# Shaping a minibinder against 7,8-dihydroneopterin aldolase

The binder covers a mixed surface on 7,8-dihydroneopterin aldolase from Bacillota, an enzyme of folate biosynthesis. A strand offers backbone groups and an aromatic ring, a neighbouring helix presents aliphatic side chains and lysines, and acidic residues lie to one side.

Target sequence: MDKILISGLKVFAYHGVNPEEKRDGQNFILDISAGVDLSRACRSDRLEDTVSYAKIIKTALRAMTESSCDLLERAAQRVADRIFEEYPPVMELSVLLKKPEAPIRADFGYVAVSIHRKRGEPVA

Starting binder, a helical protein of 80 residues: VEELARTPRVQEIIRRAARVLMRAEGLSPDEAFREAERLFLEFARAARARGLSDREITREFPALVGRAFNEAILRLNSAQ

The two are predicted to dock like this:
Amino acid sequence: MDKILISGLKVFAYHGVNPEEKRDGQNFILDISAGVDLSRACRSDRLEDTVSYAKIIKTALRAMTESSCDLLERAAQRVADRIFEEYPPVMELSVLLKKPEAPIRADFGYVAVSIHRKRGEPVA
Amino acid sequence: VEELARTPRVQEIIRRAARVLMRAEGLSPDEAFREAERLFLEFARAARARGLSDREITREFPALVGRAFNEAILRLNSAQ
């Protein structure tokens, strides 16, 4: 399936289980892959025949910041839910949510969760 | 506040803010650093006038920058 890709979207938010994370916040990084049939837009060169990546970015930002979650899994799922809800042509989503500033006493670049969803797929 | 800005901890905070400004406004590294430093000094002076400690200033400035960047994304991308 054709994809719209958003890579390296930086978002400041308050997700985490630690009190410091909930109080101070940190920067997260999102990579989003949205499965959309782009064949019409590829032929027409018309904006109305595709899904705006600028709008997907705003939806993801709002989903990330409307409230804090304890788990990255929950935050990533909320991003996916809102994109599916707001953009009916999106049939598949991959959301990679990175936490490069995690307060873990270990040497690493980041921790992350990656979820993959199809439209209409139950989560729980 | 200028002495606080020169501490290693705050220098790292200013560098992080500068990287955000480079992405958000397309500034060169030097321009972004100078702007981030200016913003920090302005914030720190106002915060001290409100009675905030150096620790509180150091904690709150990164959050302020992060939240302002979120808002800028919401505003700048709406025309597309």

All structures and binding effects described here come from computational prediction, and none from measurement at the bench. Each design is made from, and compared with, the working design, meaning the highest-ranked sequence so far.

## Helix 4 and its surroundings

The first replacement is N70F. In binder helix 4, N70 hydrogen-bonds to the backbone of target F12 and rests against target F12 and L61. The modelled interaction gets much weaker, and the binder can no longer be placed reliably. A phenyl ring cannot make that hydrogen bond, and it may also be too bulky here.

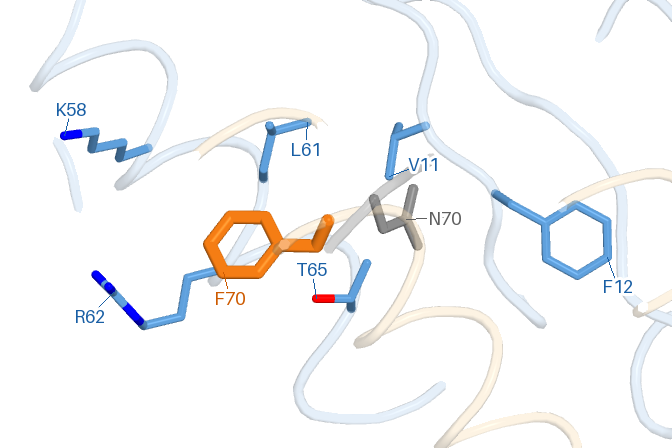
N70F is shown with the old side chain in gray, the new one in orange, and target residues including F12 and L61 in blue. The close-ups each come from a single predicted structure, whose polar contacts are dashed; the text counts only contacts that most of the models share.

Q80K changes the binder's last residue, which only grazes target L47, S52 and A54. The rank is essentially unchanged, so the start remains the working design. Lysine brushes target S52 and A54 just as lightly.

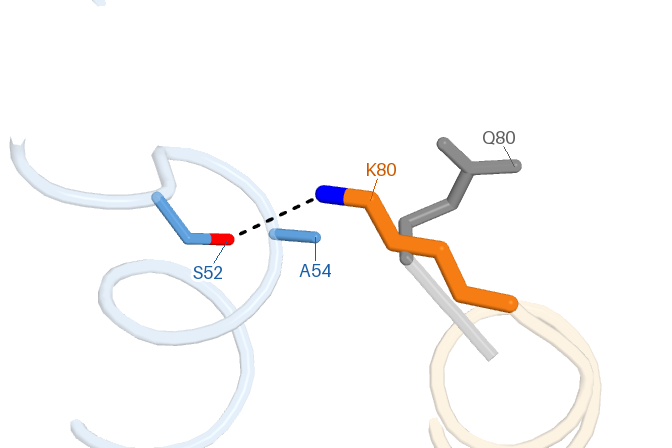
Q80K appears beside target S52 and A54.

In A63E+G66M+N77Y, the original A63 lies against target F12, G66 skims the same ring, and N77 makes glancing contact with target A54 and K58. This design ranks far lower and has no dependable binding geometry. Larger side chains may crowd the target ring, but no single replacement can be blamed.

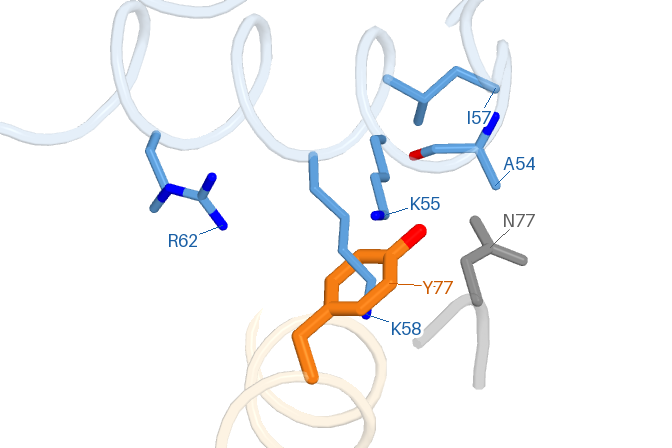
N77Y is laid onto the earlier design's pose near target A54, I57 and K58.

R23Y+R59G+S78V alters R23 in helix 2, near the like-charged target K10; R59, which forms a salt bridge with target D24; and S78, at the fringe of target K58. The result is inferior by the score, and its placement is uncertain. Losing the salt bridge is one plausible cause, and glycine also tends to destabilize helices.

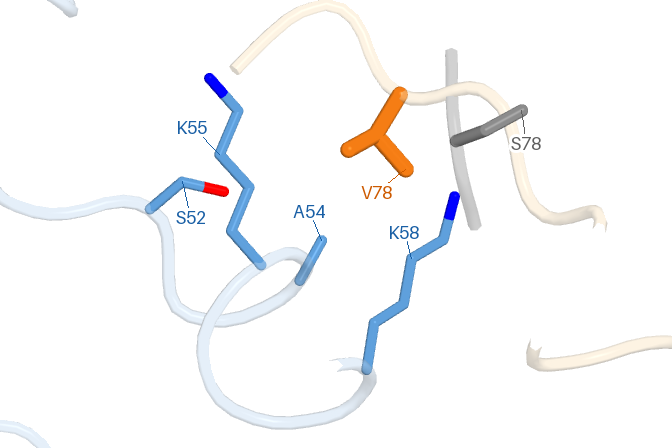
S78V is superimposed on the earlier pose, with target S52, K55 and K58.

R67F replaces an arginine that leans on target F12 and hydrogen-bonds to target Y14. The modelled interaction weakens, and no pose is predicted with confidence. A rigid ring perhaps fits this spot less readily than a flexible chain.

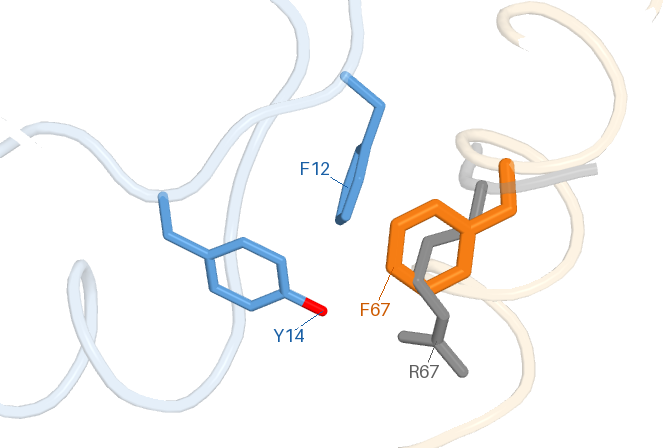
R67F is shown with target F12 and Y14.

## The tail and the target's strands

S78D, again made from the start, changes only the tail serine that brushes target K58. It ranks higher and becomes the working design. D78 forms a salt bridge with target K58, lies against target K55 and K58, and makes a backbone hydrogen bond with target S52. A carboxylate probably suits this lysine-rich patch.

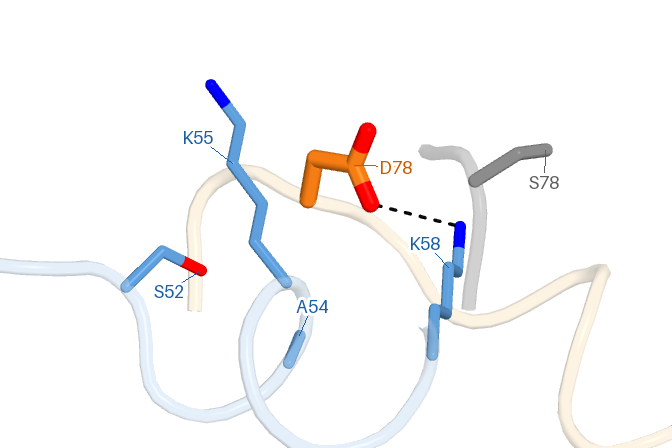
S78D is shown near target S52, K55 and K58, with the old binder laid onto the new pose.

R16D+P62D+F69N replaces residues in marginal contact with target E101, F12 and K10, respectively. The modelled interaction gets much stronger, and all three are carried forward. D16 forms a salt bridge with target K10, D62 hydrogen-bonds to target N27 despite the nearby charge of target E101, and N69 bonds to the backbone of target K10. Elsewhere, binder R9 pairs with target E101, while binder R67 loses its bond to target Y14. Better polar matching along the strands is a likely explanation, though the credit belongs to the group.

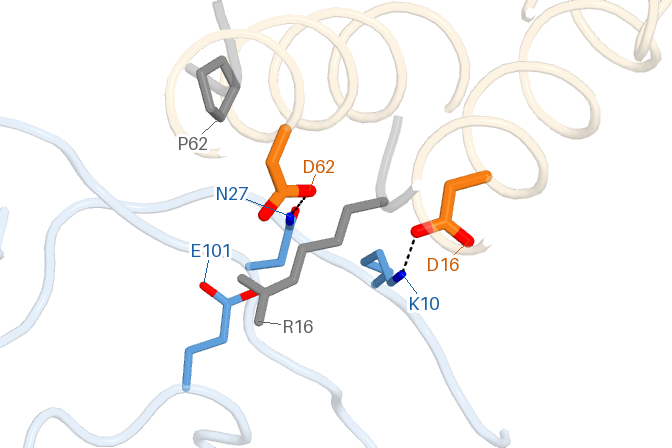
P62D and R16D appear with target K10, N27 and E101.

Q80A shortens the terminal glutamine, which now rests on target Y53 and makes a backbone hydrogen bond with target S52. The design is equivalent by the score and is not kept. Alanine retains the Y53 contact without the bond, suggesting that the glutamine contributes little.

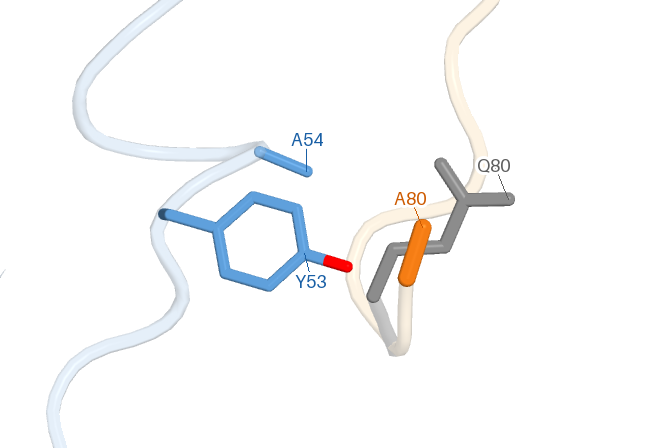
Q80A is drawn beside target Y53 and A54.

D62E+N69D+I73Y changes the hydrogen-bond partners of target N27 and K10, along with an isoleucine seated against target L61. It ranks far lower. Both bonds disappear, and although Y73 reaches target L9 as well as L61, binder R67, N70 and L76 lose packing on target F12, L61 and I57, respectively. The tyrosine may displace the helix, but its effect is not isolated.

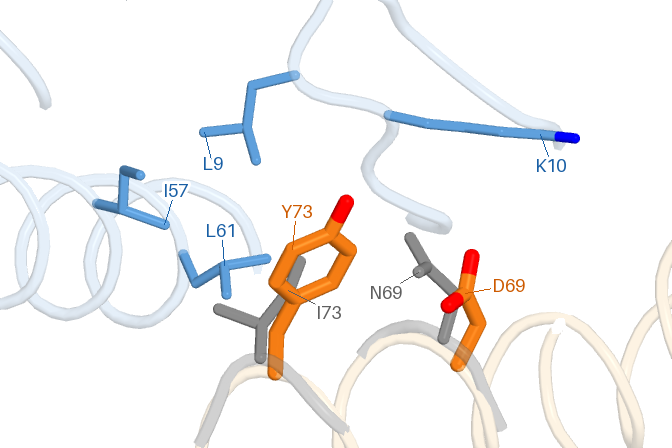
I73Y and N69D are shown among target L9, K10, I57 and L61.

R9P removes the helix 2 arginine paired with target E101. The modelled interaction holds steady, and the working design keeps R9. Proline makes no lasting target contact, so this salt bridge appears dispensable.

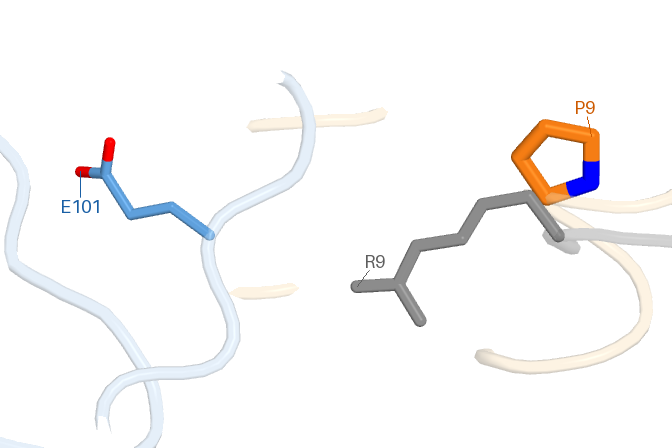
R9P is shown with target E101.

R67M replaces the arginine lying against target F12. The rank hardly moves, and arginine stays. Methionine covers the same ring, which suggests that a long, flexible chain matters more here than charge.

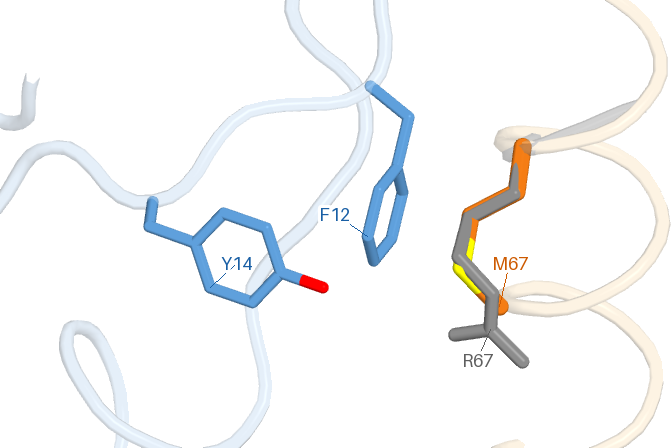
R67M appears next to target F12 and Y14.

N69D, on its own, alters the asparagine bonded to the backbone of target K10. This design is inferior by the score. D69 scarcely reaches that residue, and binder L76 loses its packing on target I57. Aspartate lacks the amide's hydrogen-bond donor, and its charge may be unwelcome near a backbone carbonyl.

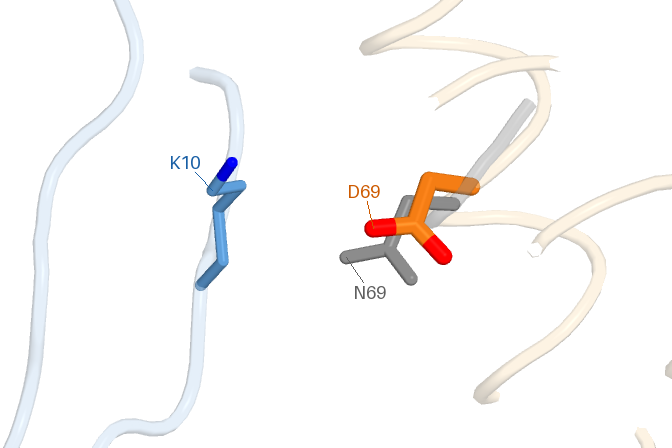
N69D is drawn with target K10.

A79P changes a tail alanine in faint contact with target L47. The modelled interaction gets weaker. Proline settles against that leucine, but neighbouring binder D78 loses its links to target S52 and K58. The constrained backbone seems to trade useful polar contacts for modest packing.

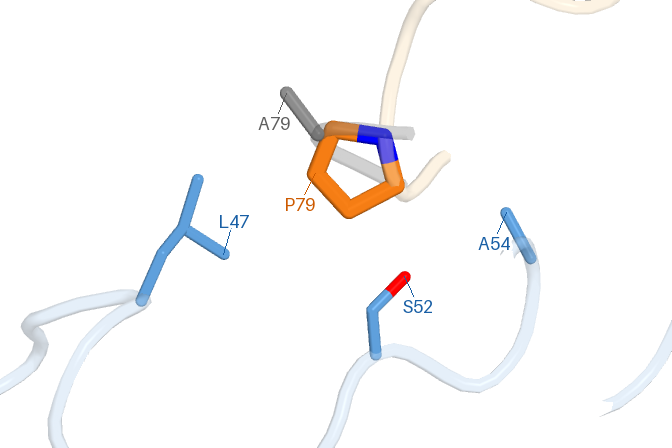
A79P is shown near target L47, S52 and A54.

## The acidic patch and adjoining strands

A63H enlarges the helix 4 alanine that sits against target F12. It is superior by the score and joins the working design. Histidine keeps that contact, extends to target Q26 and hydrogen-bonds to target E101. Binder R59 takes over from R9 in pairing with E101, and binder D62 gains a salt bridge to target K10. A compact polar ring appears to suit this boundary between aromatic and acidic surface.

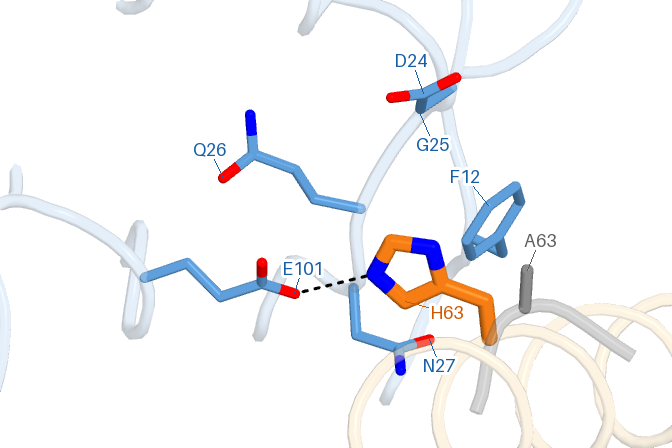
A63H appears among target residues including F12, Q26 and E101.

L52F+H63R+Q80H changes that histidine, a binder loop leucine with no stable target contact, and the terminal glutamine lying along target S52, Y53 and A54. The design ranks lower. F52 still makes no steady contact, and H80 lacks the backbone pairing with target Y53 and A54. R63 forms a salt bridge with target E101 but leaves target Q26, while binder R59 loses its own bridge to E101. The arginines may compete, although the replacements cannot be judged separately.

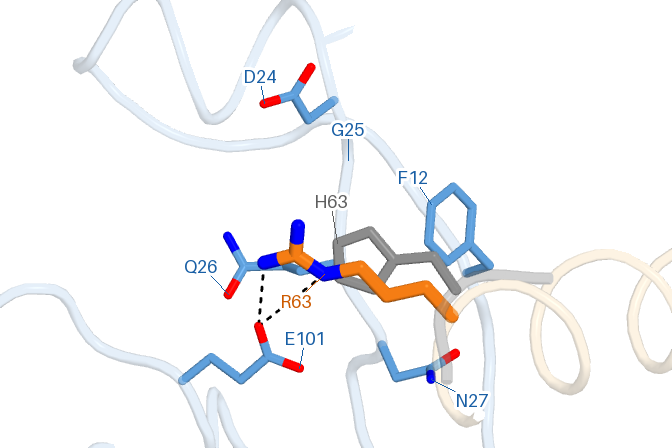
H63R is shown with target F12, Q26 and E101.

N69S shortens the side chain bonded to the backbone of target K10. The modelled interaction is about as strong as before, and N69 is retained. Serine loses the bond without evident cost, so the earlier aspartate penalty more likely reflects its charge than the missing bond.

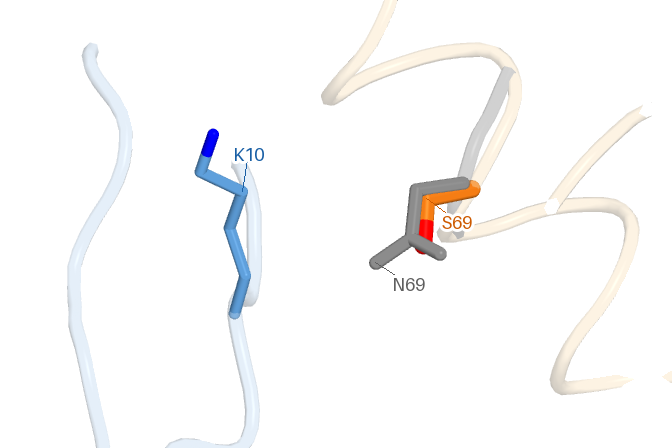
N69S is drawn beside target K10.

D62E lengthens the aspartate that pairs with target K10 and hydrogen-bonds to target N27. It ranks about level, leaving the working design unchanged. Glutamate loses those interactions and remains near target E101, so the contacts do not explain the tolerance.

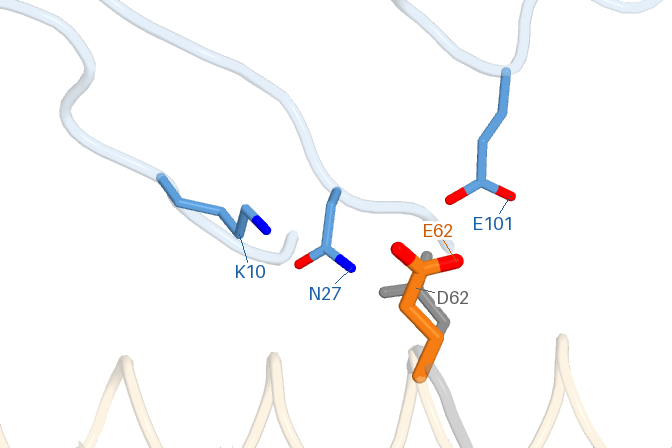
D62E appears with target K10, N27 and E101.

R59W replaces the arginine bridging target D24 and E101. A weaker modelled interaction results. Tryptophan rests against D24 but forms no salt bridge, and binder H63 loses its bond to target E101. Positive charge probably matters here, consistent with the earlier design containing R59G.

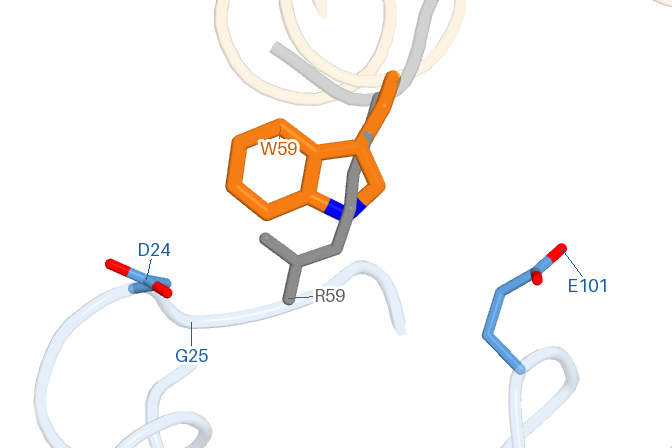
R59W is shown near target D24, G25 and E101.

## What the target wants from a binder

The best design overall is R16D+P62D+A63H+F69N+S78D. It ranks far higher than the start, and its interface is predicted with confidence.

Final sequence: VEELARTPRVQEIIRDAARVLMRAEGLSPDEAFREAERLFLEFARAARARGLSDREITREFDHLVGRANNEAILRLNDAQ

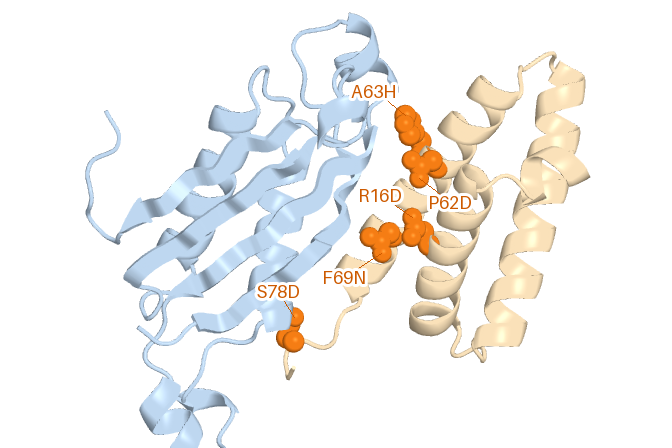
The whole final complex shows the target in pale blue and the binder in pale orange, with side chains that differ from the start as orange spheres.

The predictions favor a helix laid across target F12 and L61, with binder N70 bonding to the strand backbone and aliphatic I73 and L74 supplying packing. Around this centre they favor complementary charges: arginine at binder position 59 for target D24 and E101, and aspartate at 78 for target K58. Histidine suits binder position 63. Acidic residues at 16 and 62 with a small neutral polar residue at 69 are favored as a group near target K10.

Binder positions 9 and 80 tolerate the single replacements tried, and 67 accepts flexible arginine or methionine. The predictions disfavor phenylalanine at 67 or 70, tryptophan at 59, negative charge at 69 and proline at 79.